# Swapping side chains on a minibinder for an EVE domain-containing protein

A binding site made mostly of loops poses an awkward chemical problem. This one, on an EVE domain-containing protein from Micrococcales, mixes positively charged side chains with small polar groups, nonpolar patches and exposed backbone. A binder has to cover the nonpolar surface without stranding polar groups that would otherwise bond to water.

Target sequence: MSEDVHWFLPINPAAHAEHMPADWRTREDATEVWQAIGRSQPIDRWCLRTGFRTMKAGDVIWAYLSKRQELCAVGRVRRTAFEVDGVEVDPAEVRGDNEGGWYVYVDWDESRTAELCRCPIPRAVFGQVPMSVGRVGEALKAVLSRGLSSWPTKPQFCSG

Starting binder, 76 residues: GIYTKKDYLKAVKELGFYADNEQFDDIMKDLLKEMFGLKKKDYIIEGDELEIPEELNEKAFEAFLYYAEDKEYPPQ

The two are predicted to dock like this:
């Protein structure tokens, strides 16, 4: 059983619509959806409006695709950083109007993400979703962690 | 009308979403700034207290629900 803190990272595929396949909302396999997001922006760098105060390197992070309502990627937090114009700065040193923001850099598990994209975990499995980046509850963390450690060749959630 | 923080959180819970107080505060501050141009002096978001300009009461509540569902605000 993992003792790691787990997070949901909500991603809206509609924000990356220029690169999306036409049926991105309904297709079962999310591989092309995930790839399209990565063509739209660096796949490892995401804005943190919430969670930045307690998120730390090594935490597990799950990509939740809004609209599709499913988890399609998993990885670990590499680091968080406060940035102004793409340059990391110490937030305590910023004076006046703050134009910066927090970001997370994620080391996506390529193998598990590829499997997860082919058979995403639907919202019915995890239920409630945080409005922004937020912690996975302990009971759900155990469910998701068992999936990772005992993932079959064809995940049970997809065979429906 | 006077929507409280509790009203906001209850409404999004009915839609299947949750936020703790810290998440609510962060999201709401960003929303008020980005969608309505408010500055920190124009509102109070402390503990359970939420005070915003009366004329924005309904609009801010609706925008928060749209935020929860990743919908573009305002609607068509």
């Amino acid at each position: 059983m993992s003792e790691d803190v787990h997070w949901f990272l909500p991603i809206n595929p509609a924000a990356h619509a220029e690169h999306m396949p036409a049926d991105w909302r309904t297709r079962e396999d999310a591989t092309e959806v995930w790839q399209a997001i990565g063509r739209s922006q660096p796949i490892d760098r995401w804005c943190l409006r919430t969670g930045f105060r307690t998120m730390k390197a090594g935490d597990v992070i799950w990509a939740y695709l809004s609209k599709r309502q499913e988890l399609c990627a998993v990885g670990r937090v590499r680091r968080t950083a406060f940035e102004v114009d793409g340059v990391e700065v110490d937030p305590a040193e910023v004076r006046g109007d703050n134009e910066g923001g927090w970001y997370v850099y994620v080391d996506w598990d390529e193998s598990r993400t590829a499997e997860l994209c082919r058979c995403p975990i639907p919202r019915a499995v995890f239920g409630q979703v945080p409005m922004s980046v937020g912690r996975v509850g302990e009971a759900l963390k155990a469910v998701l962690s068992r999936g990772l450690s005992s993932w079959p060749t064809k995940p049970q959630f997809c065979s429906g | 009308g006077i929507y409280t923080k509790k009203d906001y959180l209850k409404a999004v819970k009915e839609l299947g979403f949750y936020a703790d107080n810290e998440q609510f505060d962060d999201i709401m501050k960003d929303l008020l700034k980005e969608m309505f141009g408010l500055k920190k002096k124009d509102y109070i978001i402390e503990g359970d207290e939420l005070e915003i300009p009366e004329e924005l009461n309904e609009k801010a509540f609706e925008a928060f629900l749209y935020y929860a569902e990743d919908k573009e605000y305002p609607p068509q």

All structures and outcomes here come from computation, and no affinity was measured.

In the starting model, the binder's Gly16 and Tyr18 paired with the target's backbone at Val129 and Met131. Binder residues Val12, Ala19, Ile27, Phe64, Tyr67 and Ala68 lay against the Met131 side chain, while Glu22 and Asp26 formed salt bridges with the target's Arg53. Each step applied a pair of swaps to the best design so far and was compared with that design.

## Step 1: K13N and K71E

Together, K13N and K71E were predicted to boost binding. On the binder's first helix, Lys13 had only grazed the target's Gln128, whereas Asn13 hydrogen-bonded to it. Loop residue 71 went from brushing the target's Lys67 to packing against Pro10 and bonding with Ser66 and, through its own backbone, Arg49. Shedding positive charge plausibly suited this basic site, though neither swap could be credited alone. Both were carried forward.

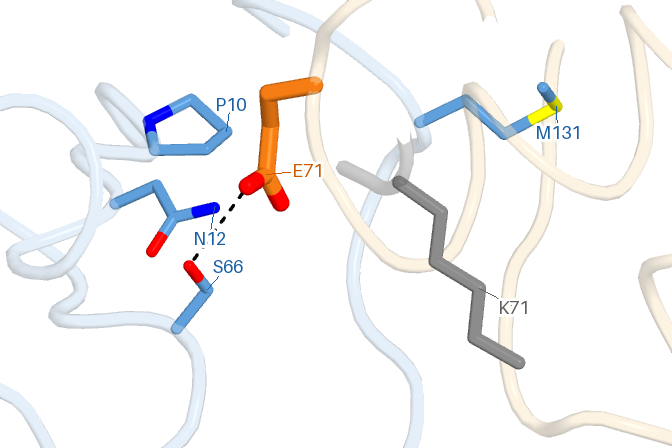
K71E near target Pro10, Asn12, Ser66 and Met131, with the old binder laid onto the new pose (old side chain gray, new orange, target residues blue). In every panel, a dashed line is a polar contact in that particular model; the text counts only contacts that most of the models share.

## Step 2: Y18V and K40Q

The swaps Y18V and K40Q were predicted to be tolerated, with little net change. In the binder's first loop, Val18 lost the tyrosine's packing on target Val129 and Pro130 and its bond to the Arg135 backbone, but preserved the backbone pairing. Gln40, in another loop, gave up a salt bridge to target Asp97. The pairing apparently mattered more than these side chains. Neither swap was kept.

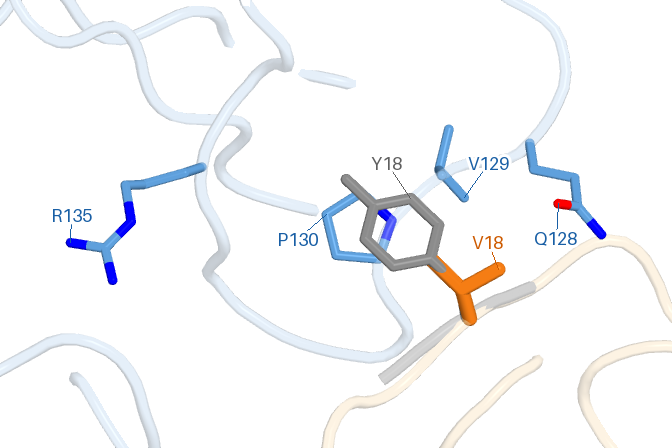
Y18V beside target Gln128, Val129, Pro130 and Arg135.

## Step 3: E69D and E71K

Combining E69D with E71K was predicted to diminish binding sharply. Residue 69, on the third helix, only skimmed the target's Lys67 in either form. Restoring lysine at 71 removed that position's contacts with target Pro10, Arg49 and Ser66, which suggests that lysine fitted poorly there, although Asp69 may have contributed. The pair was discarded.

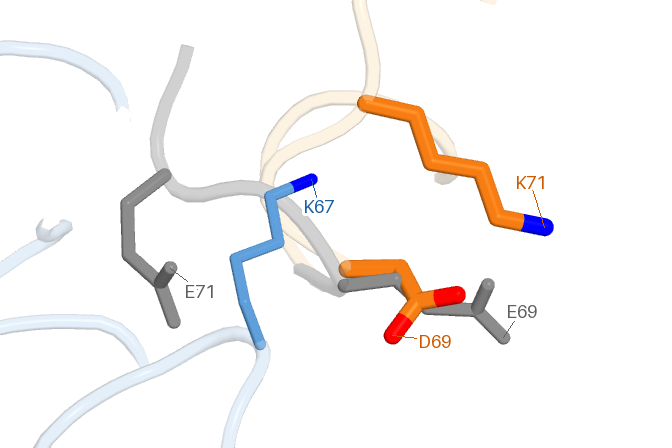
E71K and E69D near target Lys67, with the old binder laid onto the new pose.

## Step 4: K33Y and A68F

With K33Y and A68F, the complex was predicted to be greatly destabilized, and no reliable pose emerged. Lys33, on the second helix, had reached target Asp97 and Asn98, while Ala68, on the third, had rested against Met131. A phenyl ring may have been too large for the alanine's space, but there was no trustworthy structure to check. Both were dropped.

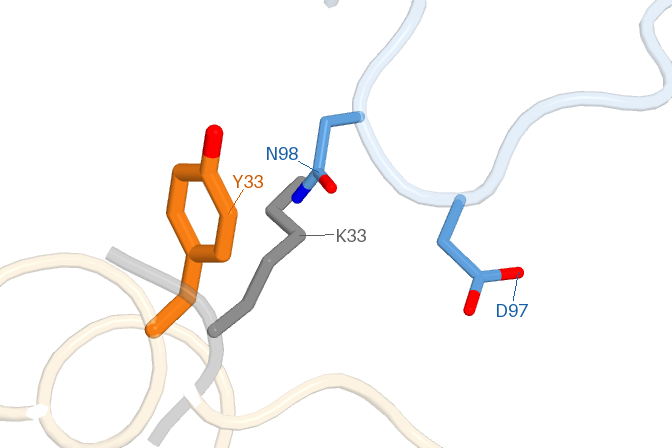
K33Y with target Asp97 and Asn98.

## Step 5: F17L and D26Y

F17L and D26Y were expected neither to help nor to hurt appreciably. The binder shifted, and loop residue 17 moved its packing from target Val129 to Met131. On the second helix, Tyr26 traded the aspartate's salt bridge with target Arg53 for packing against Arg49, Thr50 and Ser132. The added surface may have offset the lost charge pair. The best design so far stayed unchanged.

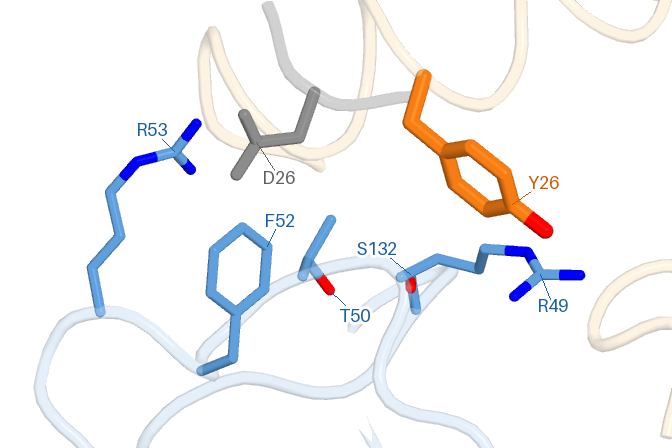
D26Y among target Arg49, Thr50, Phe52, Arg53 and Ser132.

## Step 6: F17Y and D70N

Introducing F17Y and D70N was predicted to be advantageous. Tyr17 retained the phenylalanine's packing on target Val129 and also reached Met131. On the third helix, Asn70 kept a backbone bond to target Asn12 and replaced a salt bridge to Lys67 with a hydrogen bond. Broader aromatic packing was a possible source of the gain, but the swaps were not tested separately. Both joined the best design so far.

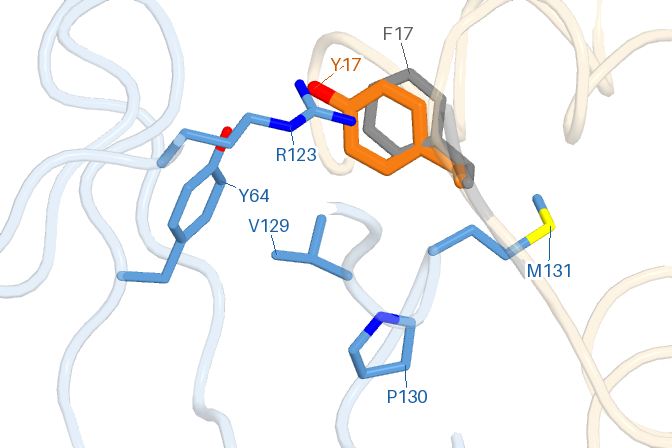
F17Y beside target Tyr64, Arg123, Val129, Pro130 and Met131.

## Step 7: K33I and E69D

The pairing of K33I with E69D was expected to hurt considerably. Lys33 had by now only brushed target Asp97 and Asn98, as Glu69 had Ser66 and Lys67, and neither replacement held a lasting contact. The binder's Tyr67 also lost its hold on target Ser132. These changes hardly explained so large a drop, though aspartate generally supports a helix less well than glutamate. The swaps were left behind.

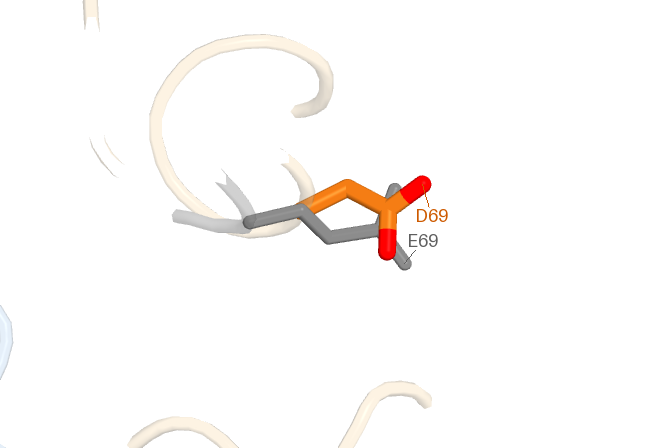
E69D, with the old binder laid onto the new pose and no target residue close enough to draw.

## Step 8: E22R and E69D

E22R alongside E69D was predicted to diminish binding. On the second helix, Arg22 still packed against target Arg53, but put a positive charge where glutamate had made a salt bridge. Asp69 gained a salt bridge and a backbone bond to target Lys67. Repulsion at Arg53 was a plausible cost, yet Asp69 had also accompanied earlier setbacks. Neither was retained.

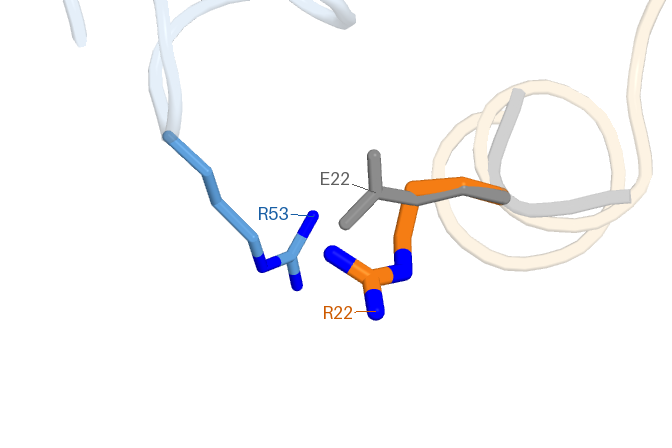
E22R next to target Arg53.

## Step 9: Y18I and Q23M

Y18I and Q23M left predicted binding about level. Like valine before it, Ile18 preserved the backbone pairing and the packing on target Gln128. On the second helix, Met23 gave up the glutamine's bonds to the target backbone at Ser132 and Val133, and lay against Thr50, Pro130, Met131 and Ser132. Nonpolar contact may have compensated for the polar bonds. The pair was not adopted.

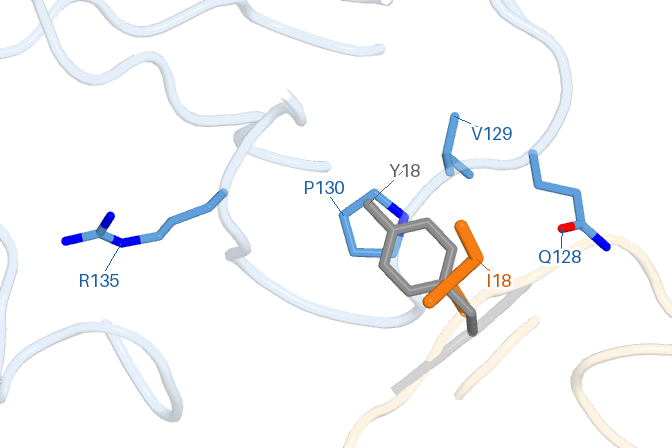
Y18I beside target Gln128, Val129, Pro130 and Arg135.

## Step 10: L15V and E22W

Making L15V and E22W was predicted to be very damaging. Residue 15, on the first helix, stayed at the fringe of target Arg123. Trp22 packed against target Arg53 but could not replace the salt bridge, suggesting that contact alone was insufficient. Valine's weaker preference for helices may also have played a part. Both were discarded.

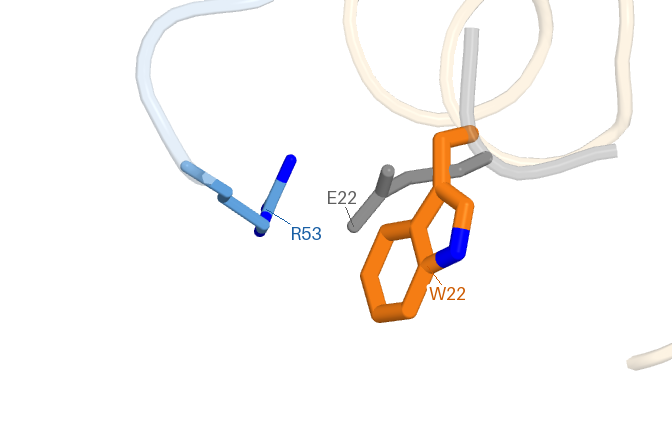
E22W next to target Arg53.

## Step 11: Q23K and D30E

Q23K with D30E was predicted to destabilize the complex severely, leaving no dependable pose. Gln23 had packed on target Thr50 and bonded to nearby backbone, and Asp30, further along the second helix, had formed a salt bridge with Arg49. Lysine may have been unwelcome near the target's arginines, or the longer glutamate may have misplaced its charge. Neither went forward.

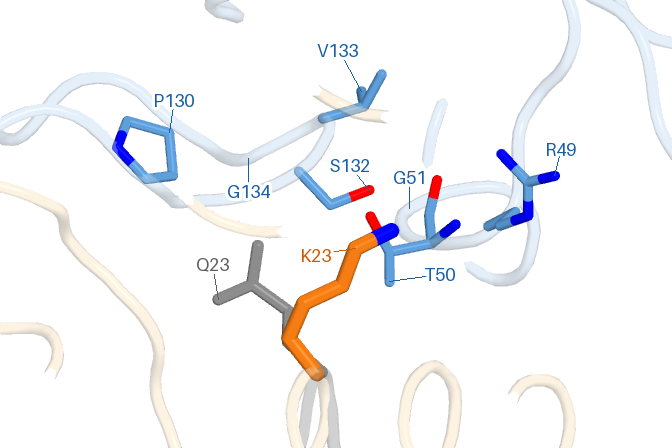
Q23K near target Arg49, Thr50, Ser132 and Val133, with the variant laid onto the earlier design's pose.

## Step 12: Q23D and E71V

The combination of Q23D and E71V was predicted to stabilize the complex. Asp23 stayed against target Thr50 but lost the glutamine's bonds to the target backbone. Val71 packed on target Pro10, as glutamate had, and the binder's Glu72 gained contact with Ala15. The contacts did not settle the cause: an acid at 23 might have complemented the basic surroundings, while valine might have suited the nonpolar proline ring. Both were carried forward.

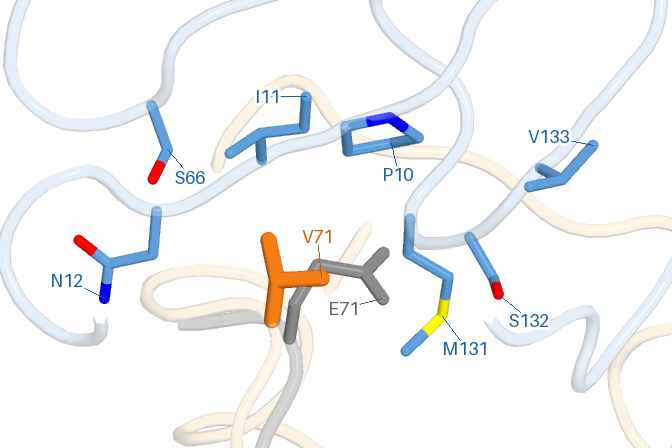
E71V near target Pro10, Ile11, Asn12, Ser66 and Met131.

## Step 13: Y67K and A68L

Y67K and A68L were expected to hurt badly, and the binder could not be placed with confidence. Its Tyr67, on the third helix, had packed against target Arg49, Met131 and Ser132 and hydrogen-bonded to Arg49 and Ser132. Lysine removed that ring and would have brought positive charge near the arginine. Leucine at 68 may also have crowded Met131. Both were dropped.

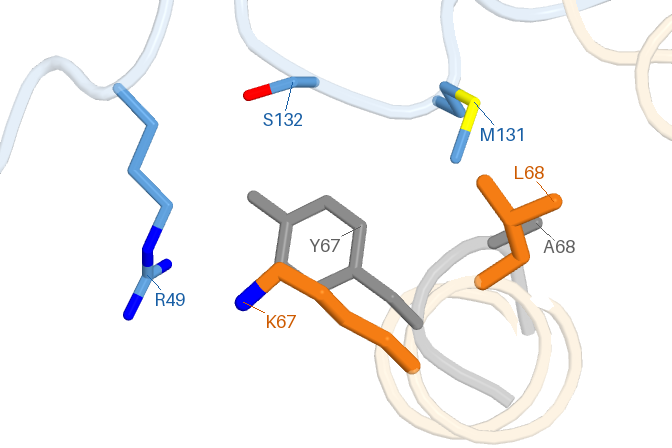
Y67K and A68L near target Arg49, Met131 and Ser132, with the variant laid onto the earlier design's pose.

## Step 14: F64L and Y67A

For F64L and Y67A, the prediction was greatly diminished binding. Leu64, on the third helix, still packed on target Met131, but Ala67 scarcely reached it and lost the tyrosine's hydrogen bonds. The pose shifted, pulling the binder's Ala19 off Met131 too. The smaller side chains probably left the methionine poorly enclosed. Neither was kept.

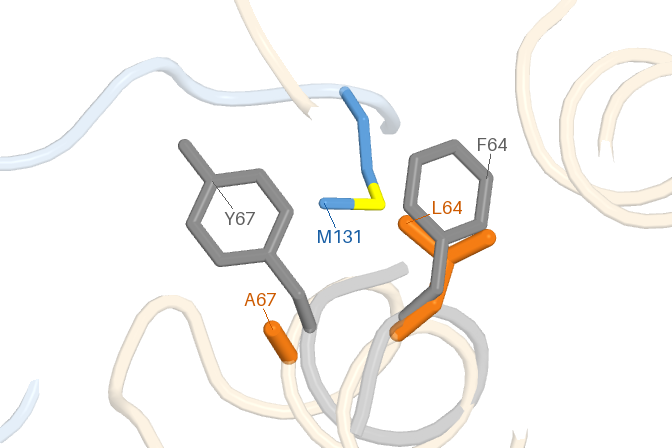
Y67A and F64L beside target Met131, with the old binder laid onto the new pose.

## Step 15: D30T and Y67R

D30T together with Y67R was predicted to be highly damaging, with no credible pose. Both original residues had engaged target Arg49, through a salt bridge from Asp30 and a hydrogen bond and packing from Tyr67. Removing the acid and adding a positive charge may have turned attraction into repulsion. The swaps were set aside.

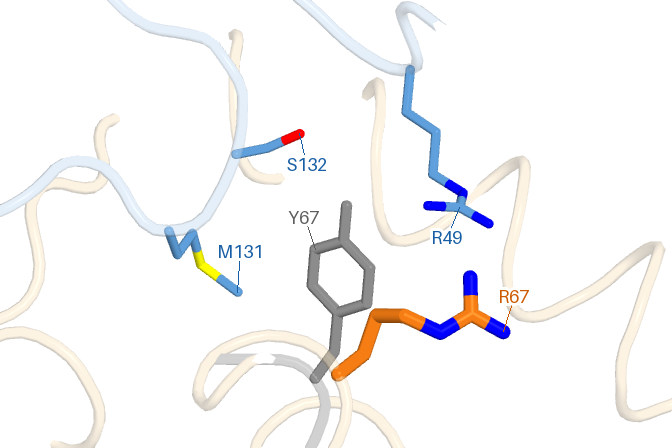
Y67R near target Arg49, Met131 and Ser132, with the variant laid onto the earlier design's pose.

## Step 16: I27H and F64Y

The swaps I27H and F64Y were predicted to destabilize the complex greatly, and its arrangement became uncertain. Ile27, on the second helix, had packed against target Thr50, Met131 and Ser132, and Phe64 against Met131. Each replacement added polar atoms, which can be costly to bury without a bonding partner. The best design so far was unchanged.

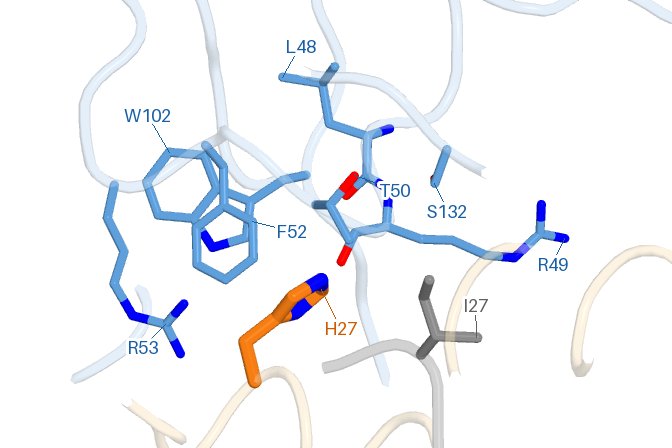
I27H near target Arg49, Thr50, Phe52 and Ser132, with the variant laid onto the earlier design's pose.

## Step 17: Y17W and E22D

Y17W plus E22D was expected to hurt substantially and yielded no convincing pose. Tyr17 had by then been hydrogen-bonded to target Arg123 as well as packed against it, Val129 and Met131. Tryptophan lacked that hydroxyl and needed more room. Asp22 kept its negative charge but may have been too short to reach target Arg53. Both were discarded.

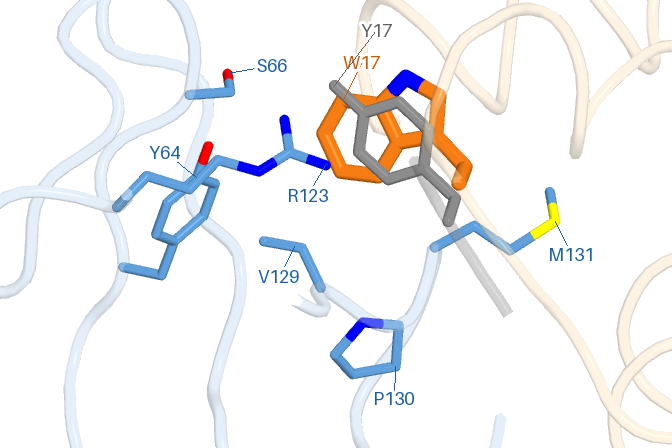
Y17W near target Tyr64, Arg123, Val129, Pro130 and Met131.

## Step 18: N13Q and D30K

N13Q and D30K were predicted to diminish binding steeply, with no well-supported pose. Asn13 had bonded to target Gln128 through both side chain and backbone, a geometry that glutamine's extra length might have disturbed. Lys30 reversed the charge that had paired with target Arg49, making repulsion a likely contributor. Neither was retained.

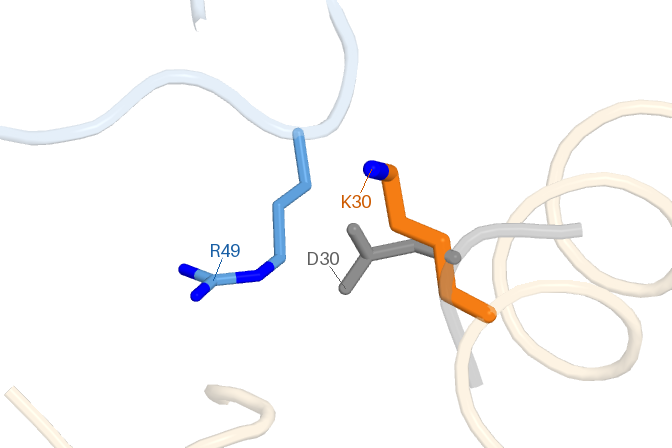
D30K next to target Arg49.

## The resulting design

The best design overall came from step 12 and differed from the start by K13N, F17Y, Q23D, D70N and K71V. It was predicted to bind far better than the starting binder, with a confidently modelled interface.

Final binder: GIYTKKDYLKAVNELGYYADNEDFDDIMKDLLKEMFGLKKKDYIIEGDELEIPEELNEKAFEAFLYYAENVEYPPQ

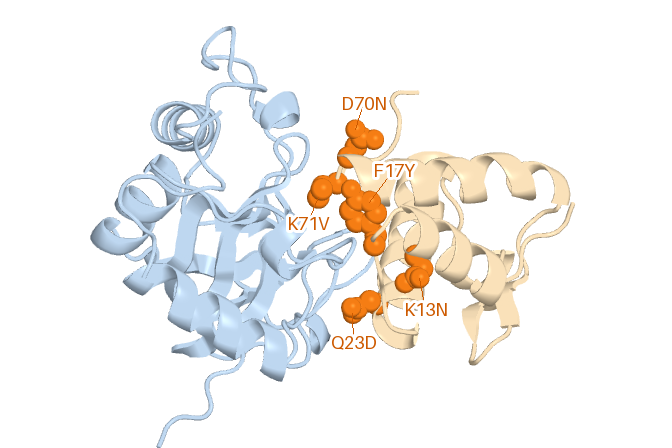
The whole final complex, with the target pale blue, the binder pale orange and side chains that differ from the start as orange spheres.

## What this target wants from a binder

Because the swaps came in pairs, preferences at single positions remain inferences. The predictions favor a snug, largely nonpolar enclosure for target Met131, built from binder Val12, Ala19, Ile27, Phe64, Tyr67 and Ala68. Tyrosine at 67 also supplies hydrogen bonds to target Arg49 and Ser132. Next to this enclosure, the models favor backbone pairing from binder Gly16 and residue 18, where tyrosine, valine and isoleucine all served, supported by Asn13 against target Gln128 and Tyr17 against Arg123 and Val129.

Along the second helix, the predictions favor acids, especially Glu22 facing target Arg53 and Asp30 facing Arg49. Even swaps that preserved those charges appeared in much poorer designs, so length may matter too. Positions 23 and 26 carried aspartate in the best design, but accepted methionine and tyrosine, respectively. Beyond them, the favored design has binder Asn70 bonding to target Asn12 and Lys67, and Val71 resting on Pro10.

The predictions argue against positive charge at binder positions 22, 23, 30, 67 and 71, bulk at 68, polar groups at 27 and 64, and loss of the ring at 67. Aspartate at 69 and replacements for Lys33 also appeared only in poorer designs, for reasons the contacts left unclear.